The antibody Fv here covers a mostly helical face of a dynein light chain from Steinernema, where acidic and basic side chains are interspersed with exposed hydrophobic ones. The structures and outcomes that follow are all model predictions, so experiments could show different effects on binding.

Target: MADAHMSIVKSTLTPTQKSFAIQCASESLEMYANNKSQLYKRIAREFNDKFGSGWQCCSDSDVECDEAICLKMDSTNIVIFKRKK

Starting Fv: VH: QVQLVESGAEVKKPGSSVKVSCKASGGSSSIFTASWVRQAPGQGPEWMGGIIPILDEIKYAPKFQGRVTITADDFAGTVYMELSSLRSEDTAMYYCAKAAWFESTIILYVWGKGTTVTVSS VL: QSVLTQPPSVSAAPGQKVTISCSGSSSNIGSRYVSWYQQLPGTAPKLLIYDNDDRPSGIPDRFSGSKSGTSATLGITGLQTGDEADYYCGTSDSSLGNSAVFGGGTKLTVL

Computed backbone of the complex, before any changes:
Amino acid sequence: MADAHMSIVKSTLTPTQKSFAIQCASESLEMYANNKSQLYKRIAREFNDKFGSGWQCCSDSDVECDEAICLKMDSTNIVIFKRKK
Amino acid sequence: QVQLVESGAEVKKPGSSVKVSCKASGGSSSIFTASWVRQAPGQGPEWMGGIIPILDEIKYAPKFQGRVTITADDFAGTVYMELSSLRSEDTAMYYCAKAAWFESTIILYVWGKGTTVTVSS
Amino acid sequence: QSVLTQPPSVSAAPGQKVTISCSGSSSNIGSRYVSWYQQLPGTAPKLLIYDNDDRPSGIPDRFSGSKSGTSATLGITGLQTGDEADYYCGTSDSSLGNSAVFGGGTKLTVL
């Protein structure tokens, strides 16, 4: 079994937020395996629900932001972030 | 593939307690957000409660508040449901489920096979 | 009594379409997302539709969902005999601390 390998490229999140980001990404991949646009929208919605407004999610690991986590699950980039103000 | 395996069927006497376990396997996620749901013969499902272990959040349906306890063991990847003061109307199929809790809605996206709890004298 | 009301049964011939309604209130369907679950005889429920109209991976597009006001609808086209099952709507209810709630179920018979 490969644990779907999750690597963290960059993170400024709290330990709780980091753990939730990993779980949320994994859950959303189970539901949206073949619909990436819905995948990112779902992750952002879940993060905003738990940690307050302003979170976004995309595949672009080069966003400028104040708070972020960049995950790579297999070949899928998942970046959860708040944009720089 | 994600699989949920509940502990085996139980026959219990009124007034006793039952504790059912549920373990997720497969994939990279060993700990998960869970719900417990029961279904009496010929009836619809009835949500009992759930837990978000990572956030230390637990929620119980008002009907079961005070009789149900839901816990998790993060290292074992196992969630538990204990129902106390059993009565004959607690005879049902008991399911664990992977859940998503967000925007004030609970979605049960993976269900276990269920386990029977029978309460009889 | 379920807080969500469904017709007890529906039926149609193979290849046809049915709809299953689910009626709730402002504390549930009116303000929360709706899911639909299929329970084949002798099996656990399975998620068919979530977030009102989204399908999880593996659910064919002949299953569809919609929501209007305090009511939701499951649509099934191209009916097959394997679709005979009980169908439940589900959501959360603010008056119950956002507990999940289910309809009483609708038995689909394919004639």

Binder residues are marked HC (heavy chain) or LC (light chain), and unmarked residues belong to the target. Numbering is sequential along each chain rather than Kabat-style. Each step mutates the incumbent, meaning the best design so far, and is judged against it.

Step 1, HC S28K, is predicted to be harmful. The serine in CDR-H1 only grazes D3, S26 and M73, and with lysine there the binder has no reliable pose. A positive charge near D3 might seem attractive, but the contacts don't explain what happens, and the starting design stays.

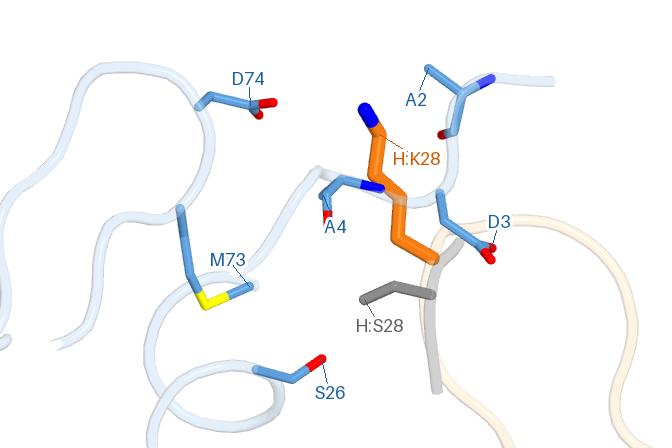
HC S28K laid onto the earlier pose near D3, S26 and M73, with the old side chain gray, the new one orange and target residues blue. Each close-up shows one of several predicted models, with close polar atoms joined by dashes; the text goes by what most predictions agree on, which may be fewer bonds.

In step 2, HC E57I is predicted to be harmless, with no real gain either. The CDR-H2 glutamate forms a salt bridge with K50, whereas isoleucine makes no lasting contact. Meanwhile the backbone of HC W101 picks up a hydrogen bond to K50, which may compensate. The bridge looks dispensable, but the mutation isn't kept.

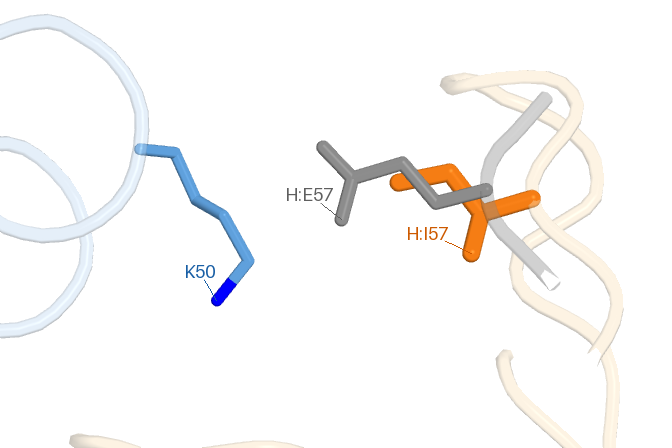
HC E57I beside target K50.

HC I52L, step 3, comes out ahead in the prediction. Isoleucine at this CDR-H2 position just brushes K50, while leucine also reaches lightly toward F20 and Q23. Moving the branch one carbon away from the backbone plausibly suits the space beside the F20 ring, though the contacts are faint. This becomes the incumbent.

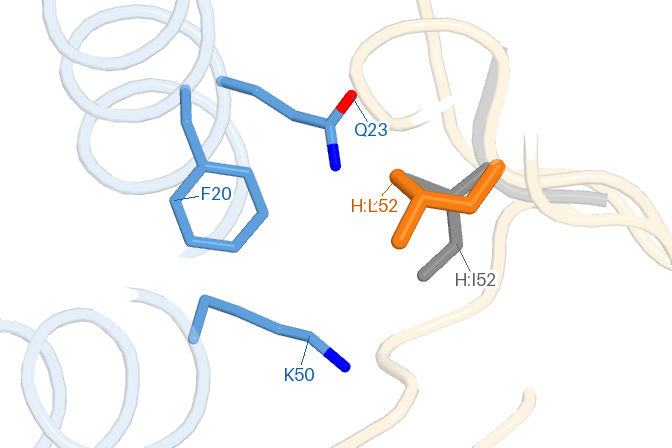
HC I52L with target F20, Q23 and K50.

Step 4 is LC Y33N, which comes out behind in the prediction and is dropped. The CDR-L1 tyrosine hydrogen-bonds to R45, and the shorter asparagine has no steady partner. HC E103 also stops packing against D49, and a hydrogen bond to the M31 backbone passes from LC S57 to LC Y50. A small polar group may be a poor replacement for the ring's nonpolar bulk.

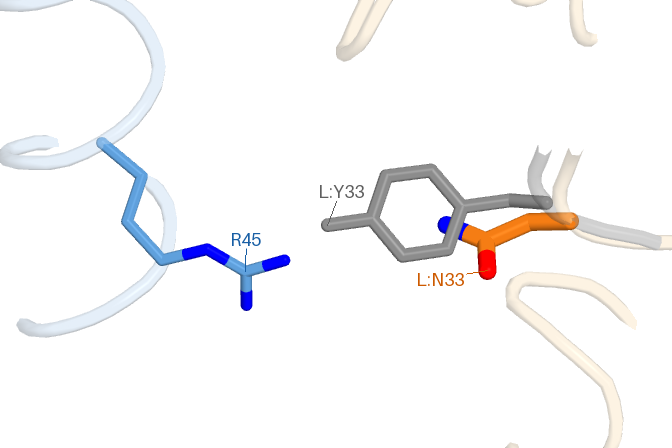
LC Y33N beside target R45.

For step 5, HC I54V leaves the prediction about level. Isoleucine in CDR-H2 rests against S19, F20 and Q23. Valine, one carbon smaller, keeps S19 and F20 but lets go of Q23, so that extra reach seems to matter little. The incumbent is unchanged.

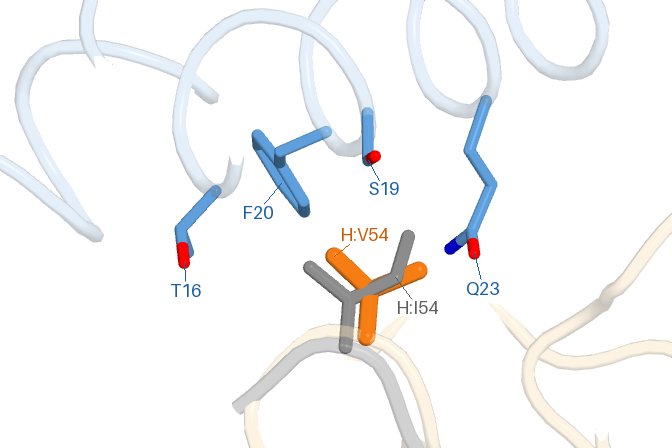
HC I54V against target T16, S19, F20 and Q23.

Step 6, HC W101Y + HC Y109R, is predicted to be very harmful and is discarded. In CDR-H3, HC W101 binds K50 through its backbone, and the HC Y109 ring lies across E27, E30 and M31. The variant has no dependable pose. Arginine could in principle pair with those glutamates, but it may be a poor cover for the methionine. Neither mutation can be blamed alone.

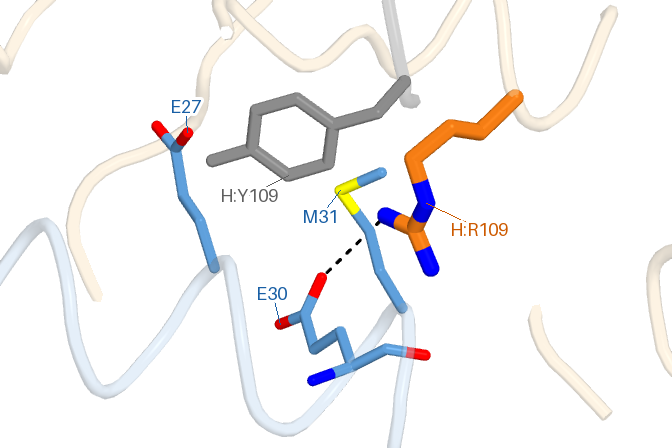
HC Y109R with target E27, E30 and M31.

With LC P56H in step 7, the predicted result is a draw. The CDR-L2 proline hardly reaches M31, and histidine packs against it properly. However, neighboring LC S57 loses its hydrogen bonds to the backbone of M31 and A33. The gain and loss may cancel, and proline stays.

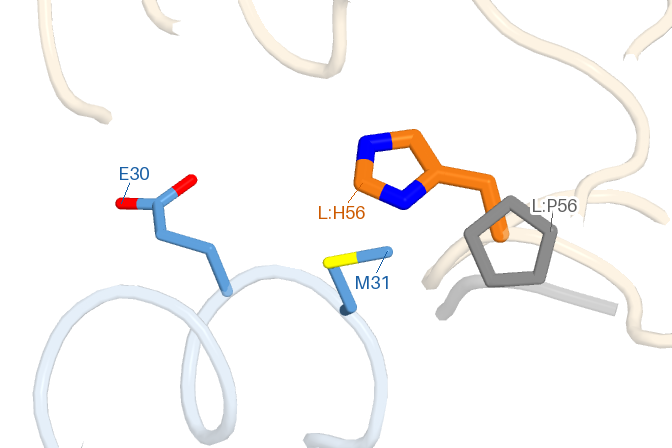
LC P56H near target E30 and M31.

HC I54Y comes out behind in the prediction at step 8. Tyrosine leaves S19 and F20 for I22, Q23 and S26, with a backbone hydrogen bond to Q23, and the binder shifts. LC D51 gains a hydrogen bond to Y32, but the HC E103 salt bridge to R45 goes, as do the LC S57 bonds to M31 and A33. The ring is probably too large for a spot that accepts isoleucine or valine, and it isn't retained.

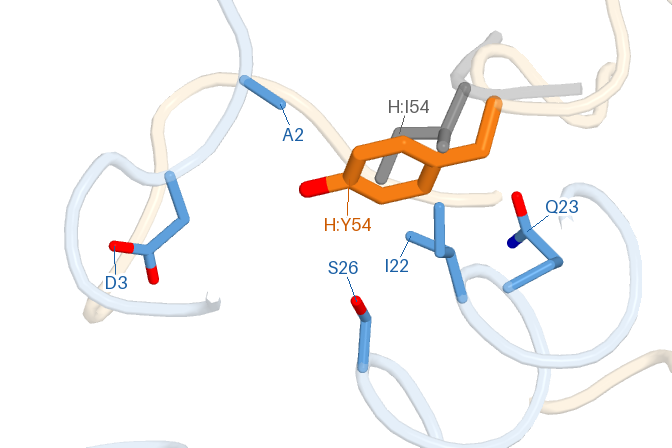
HC I54Y near target I22, Q23 and S26, with the old binder laid onto the new pose.

Step 9 combines HC T33E + HC E57Y and falls far behind in the prediction. The CDR-H1 threonine hydrogen-bonds to Q23, while HC E57 only skims K50 in this incumbent. After the swap, no convincing pose emerges. Since HC E57 was replaceable in step 2, I suspect the new glutamate, which would put negative charge near E27, though the tyrosine isn't tested separately. Both are dropped.

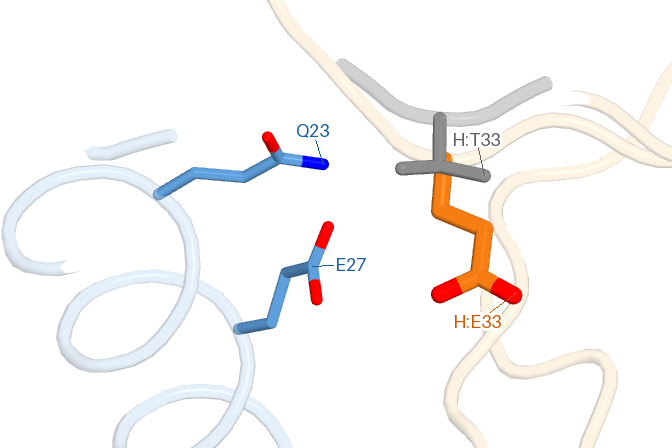
HC T33E with target Q23 and E27.

In step 10, HC E103N + LC D51R is predicted to be harmful. Originally, HC E103 in CDR-H3 pairs with R45 and both packs against and backbone-bonds to D49, while LC D51 in CDR-L2 pairs with R42. The asparagine holds none of this, and the new arginine presses against R45, like charge against like. The pose shifts: HC S28 and HC Y109 gain hydrogen bonds to E30, but HC T33 loses Q23, HC I54 loses S19 and HC L55 loses K50. Poorer charge matching is the likely cause, and the incumbent stands.

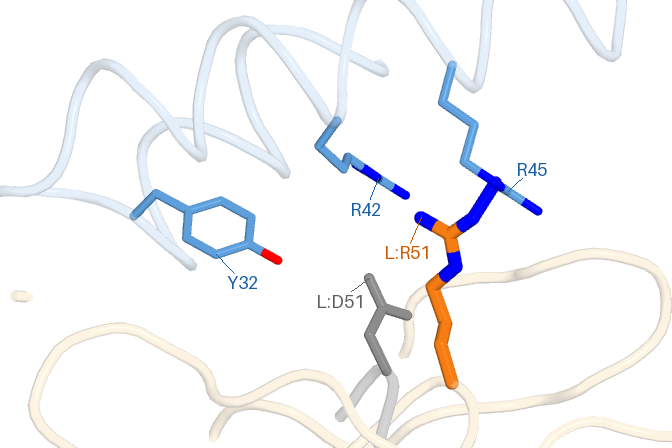
LC D51R among target Y32, R42 and R45.

Step 11, HC T33V + LC P56A, lands far behind in the prediction, and neither is kept. The variant cannot be placed with confidence. Valine has nearly the shape of threonine but lacks a hydroxyl for hydrogen bonding to Q23. LC P56 has only a glancing contact with M31 and already tolerated histidine, so the hydroxyl is the likelier loss, although the pair can't prove it.

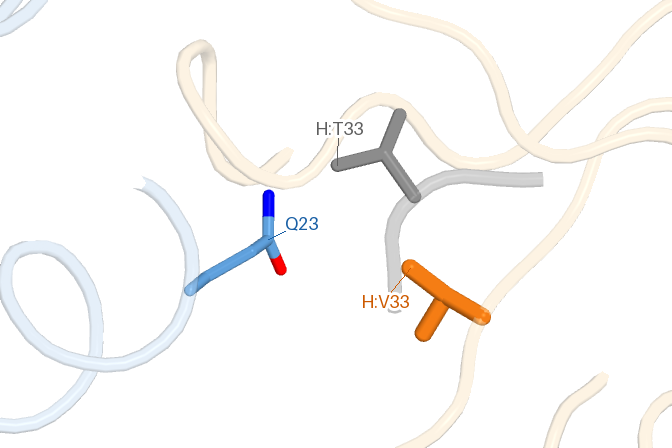
HC T33V beside target Q23, laid onto the earlier pose.

HC E103D + LC D51F, step 12, is predicted to be severely harmful. The original acids form salt bridges with R45 and R42 respectively, and the variant has no trustworthy pose. Aspartate keeps the charge with less reach, while phenylalanine gives R42 no counter-charge at all. Either could matter, and both are discarded.

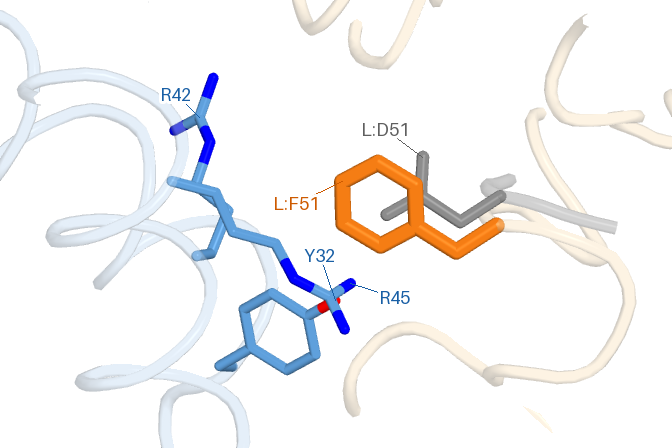
LC D51F among target Y32, R42 and R45.

At step 13, HC G26A + LC Y33L is predicted to be harmless but no better, so it isn't adopted. Neither glycine nor alanine at that CDR-H1 position steadily touches the target. Leucine gives up the hydrogen bond to R45, HC T33 gains a backbone bond to Q23, and HC F102 replaces HC E103 in packing against D49. This suggests that losing the R45 hydrogen bond is not enough to explain step 4.

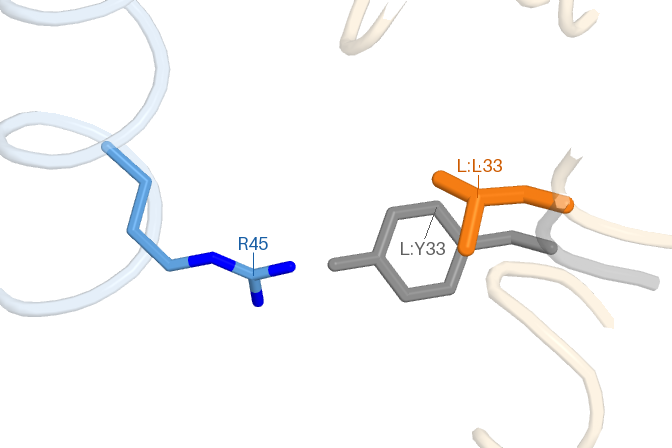
LC Y33L beside target R45.

Step 14, HC S28H + HC A100I, is predicted to be helpful. Where serine has no stable contact in the incumbent, histidine packs against A4, M6, S26 and M73, hydrogen-bonds to D74, and binds S26 through its backbone. Its compact polar ring may suit this mixed patch better than the lysine of step 1. In CDR-H3, alanine sits just within reach of E27, R42 and E46, whereas isoleucine packs against E27 and M31. Packing on D49 again passes from HC E103 to HC F102. Both mutations add contact, so the credit can't be assigned, and both enter the incumbent.

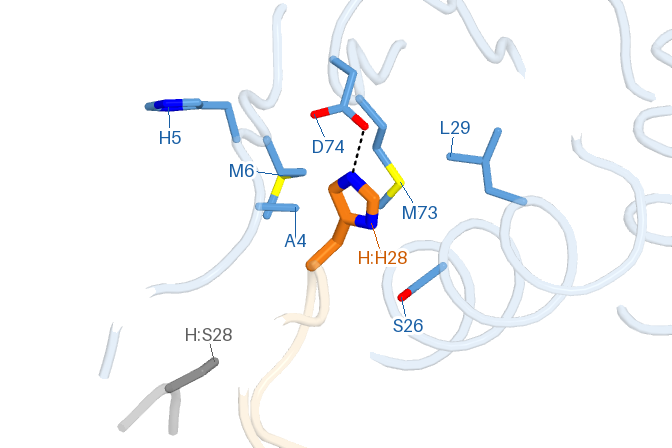
HC S28H with target A4, M6, S26, M73 and D74, the old binder laid onto the new pose.

For step 15, HC E103Y + HC S104R comes out behind in the prediction. HC E103 now contributes a backbone hydrogen bond to D49, and HC S104 has no steady contact. Tyrosine packs against D49 and K50, and arginine rests on D49 without forming a salt bridge. The binder moves, bringing HC S29 to E30 and HC T33 to E27, but pulling HC H28 off A4 and M6 and HC V2 off E30. The added bulk and positive charge may disturb the fit more than they help, so the pair is dropped.

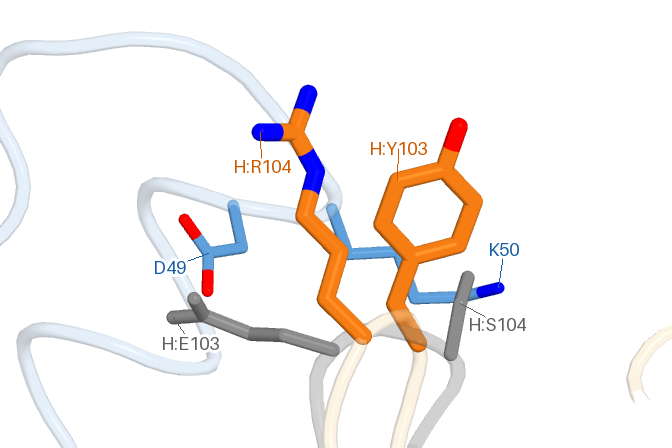
HC E103Y + HC S104R at target D49 and K50, with the old binder laid onto the new pose.

HC I54V + LC Y33I makes no appreciable difference to the prediction in step 16, and the incumbent remains. Valine again keeps S19 and F20 while releasing Q23. Isoleucine loses the tyrosine's hydrogen bond to R45 and makes no firm contact. As with leucine, a sizeable nonpolar residue appears acceptable at this LC position.

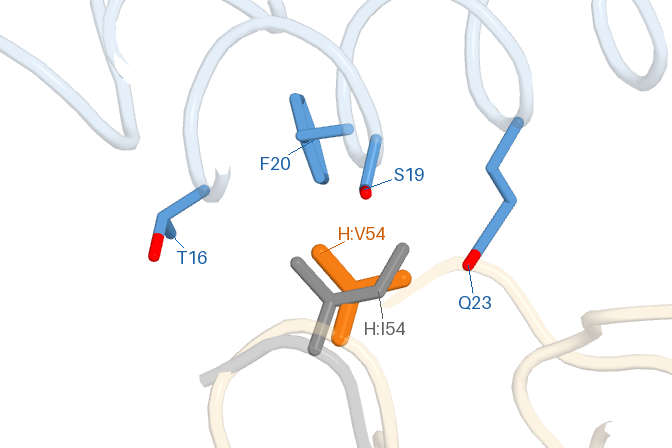
HC I54V against target T16, S19, F20 and Q23.

Step 17, HC G27N + HC I54N, is predicted to be strongly harmful and is set aside. In the incumbent, HC G27 makes a backbone-to-backbone hydrogen bond with A4, and HC I54 covers S19, F20 and Q23. The variant has no credible pose. Asparagine may restrict a loop that relies on glycine's flexibility, or put an unwelcome polar group against F20, and the two effects can't be separated.

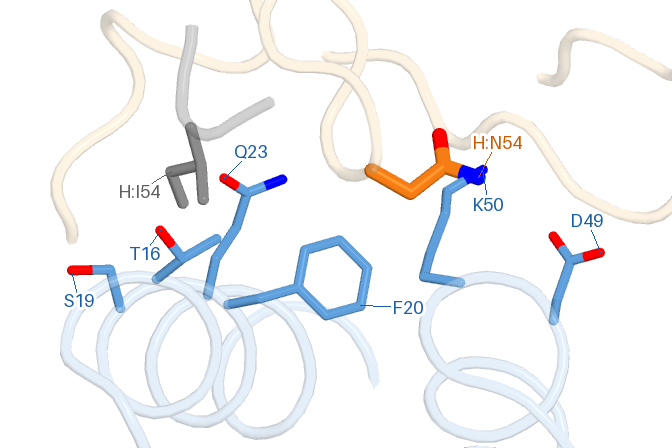
HC I54N laid onto the earlier pose near target S19, F20 and Q23.

In step 18, HC I54V + HC W101G comes out ahead in the prediction, and both are carried forward. This time valine keeps S19, F20 and Q23. Glycine gives up the tryptophan's backbone bond to K50 and only brushes E46. The binder resettles: HC I31 binds Q23 through its backbone, HC T33 trades Q23 for side-chain and backbone hydrogen bonds to E27, and HC H28 leaves M6 and M73. Since valine made no difference in steps 5 and 16, glycine is the likelier driver, perhaps by giving CDR-H3 room to rearrange, though it is never tested alone.

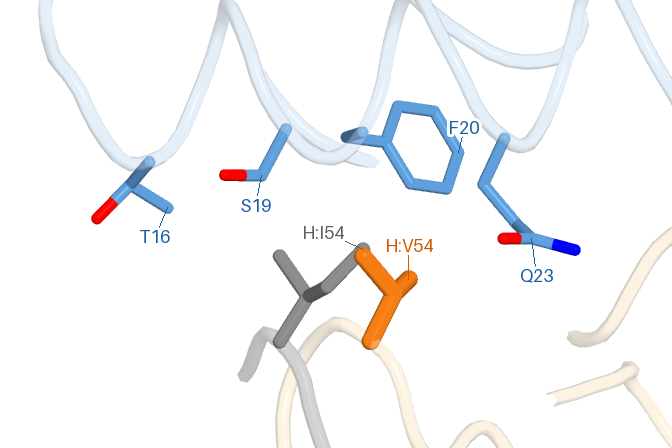
HC I54V with target T16, S19, F20 and Q23.

The best design overall is therefore HC S28H + HC I52L + HC I54V + HC A100I + HC W101G, with the LC unchanged. It comes out far ahead of the start in the prediction, and its interface is modelled with confidence.

Final Fv: VH: QVQLVESGAEVKKPGSSVKVSCKASGGHSSIFTASWVRQAPGQGPEWMGGILPVLDEIKYAPKFQGRVTITADDFAGTVYMELSSLRSEDTAMYYCAKAIGFESTIILYVWGKGTTVTVSS VL: QSVLTQPPSVSAAPGQKVTISCSGSSSNIGSRYVSWYQQLPGTAPKLLIYDNDDRPSGIPDRFSGSKSGTSATLGITGLQTGDEADYYCGTSDSSLGNSAVFGGGTKLTVL

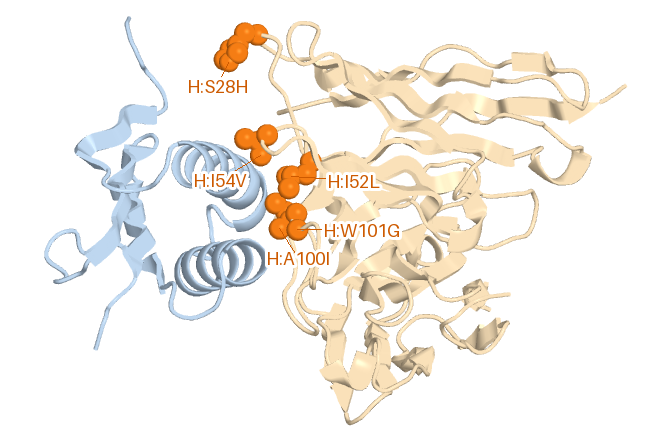
The whole final complex, with the target pale blue, the binder pale orange and side chains that differ from the start as orange spheres.

For this target, the predictions favor aliphatic side chains around F20, supplied by HC L52, HC V54 and HC L55, and a small hydroxyl at HC T33 to hydrogen-bond with Q23 or E27. Along the same helix, HC I100 packs against E27 and HC K98 pairs with E30, while HC I107, HC Y109 and LC Y50 cover M31. HC H28 arrives with an improvement but is not among the main contacts of the final pose.

The basic patch is best met by acids and hydroxyls. In the final model, LC D51 pairs with R42 and hydrogen-bonds to Y32, HC E103 and the more expendable HC E57 pair with K50, and HC S104 and HC T105 hydrogen-bond across R42, R45 and D49. The predictions also favor keeping some nonpolar bulk at LC position 33, beside R45, and probably very little at HC position 101.

The single mutations to avoid are HC S28K, HC I54Y and LC Y33N. With less certainty, because the evidence comes from paired mutations, the predictions also argue against replacing HC G27, HC T33 or HC Y109, putting a polar residue against F20, or removing the acids that face the basic patch.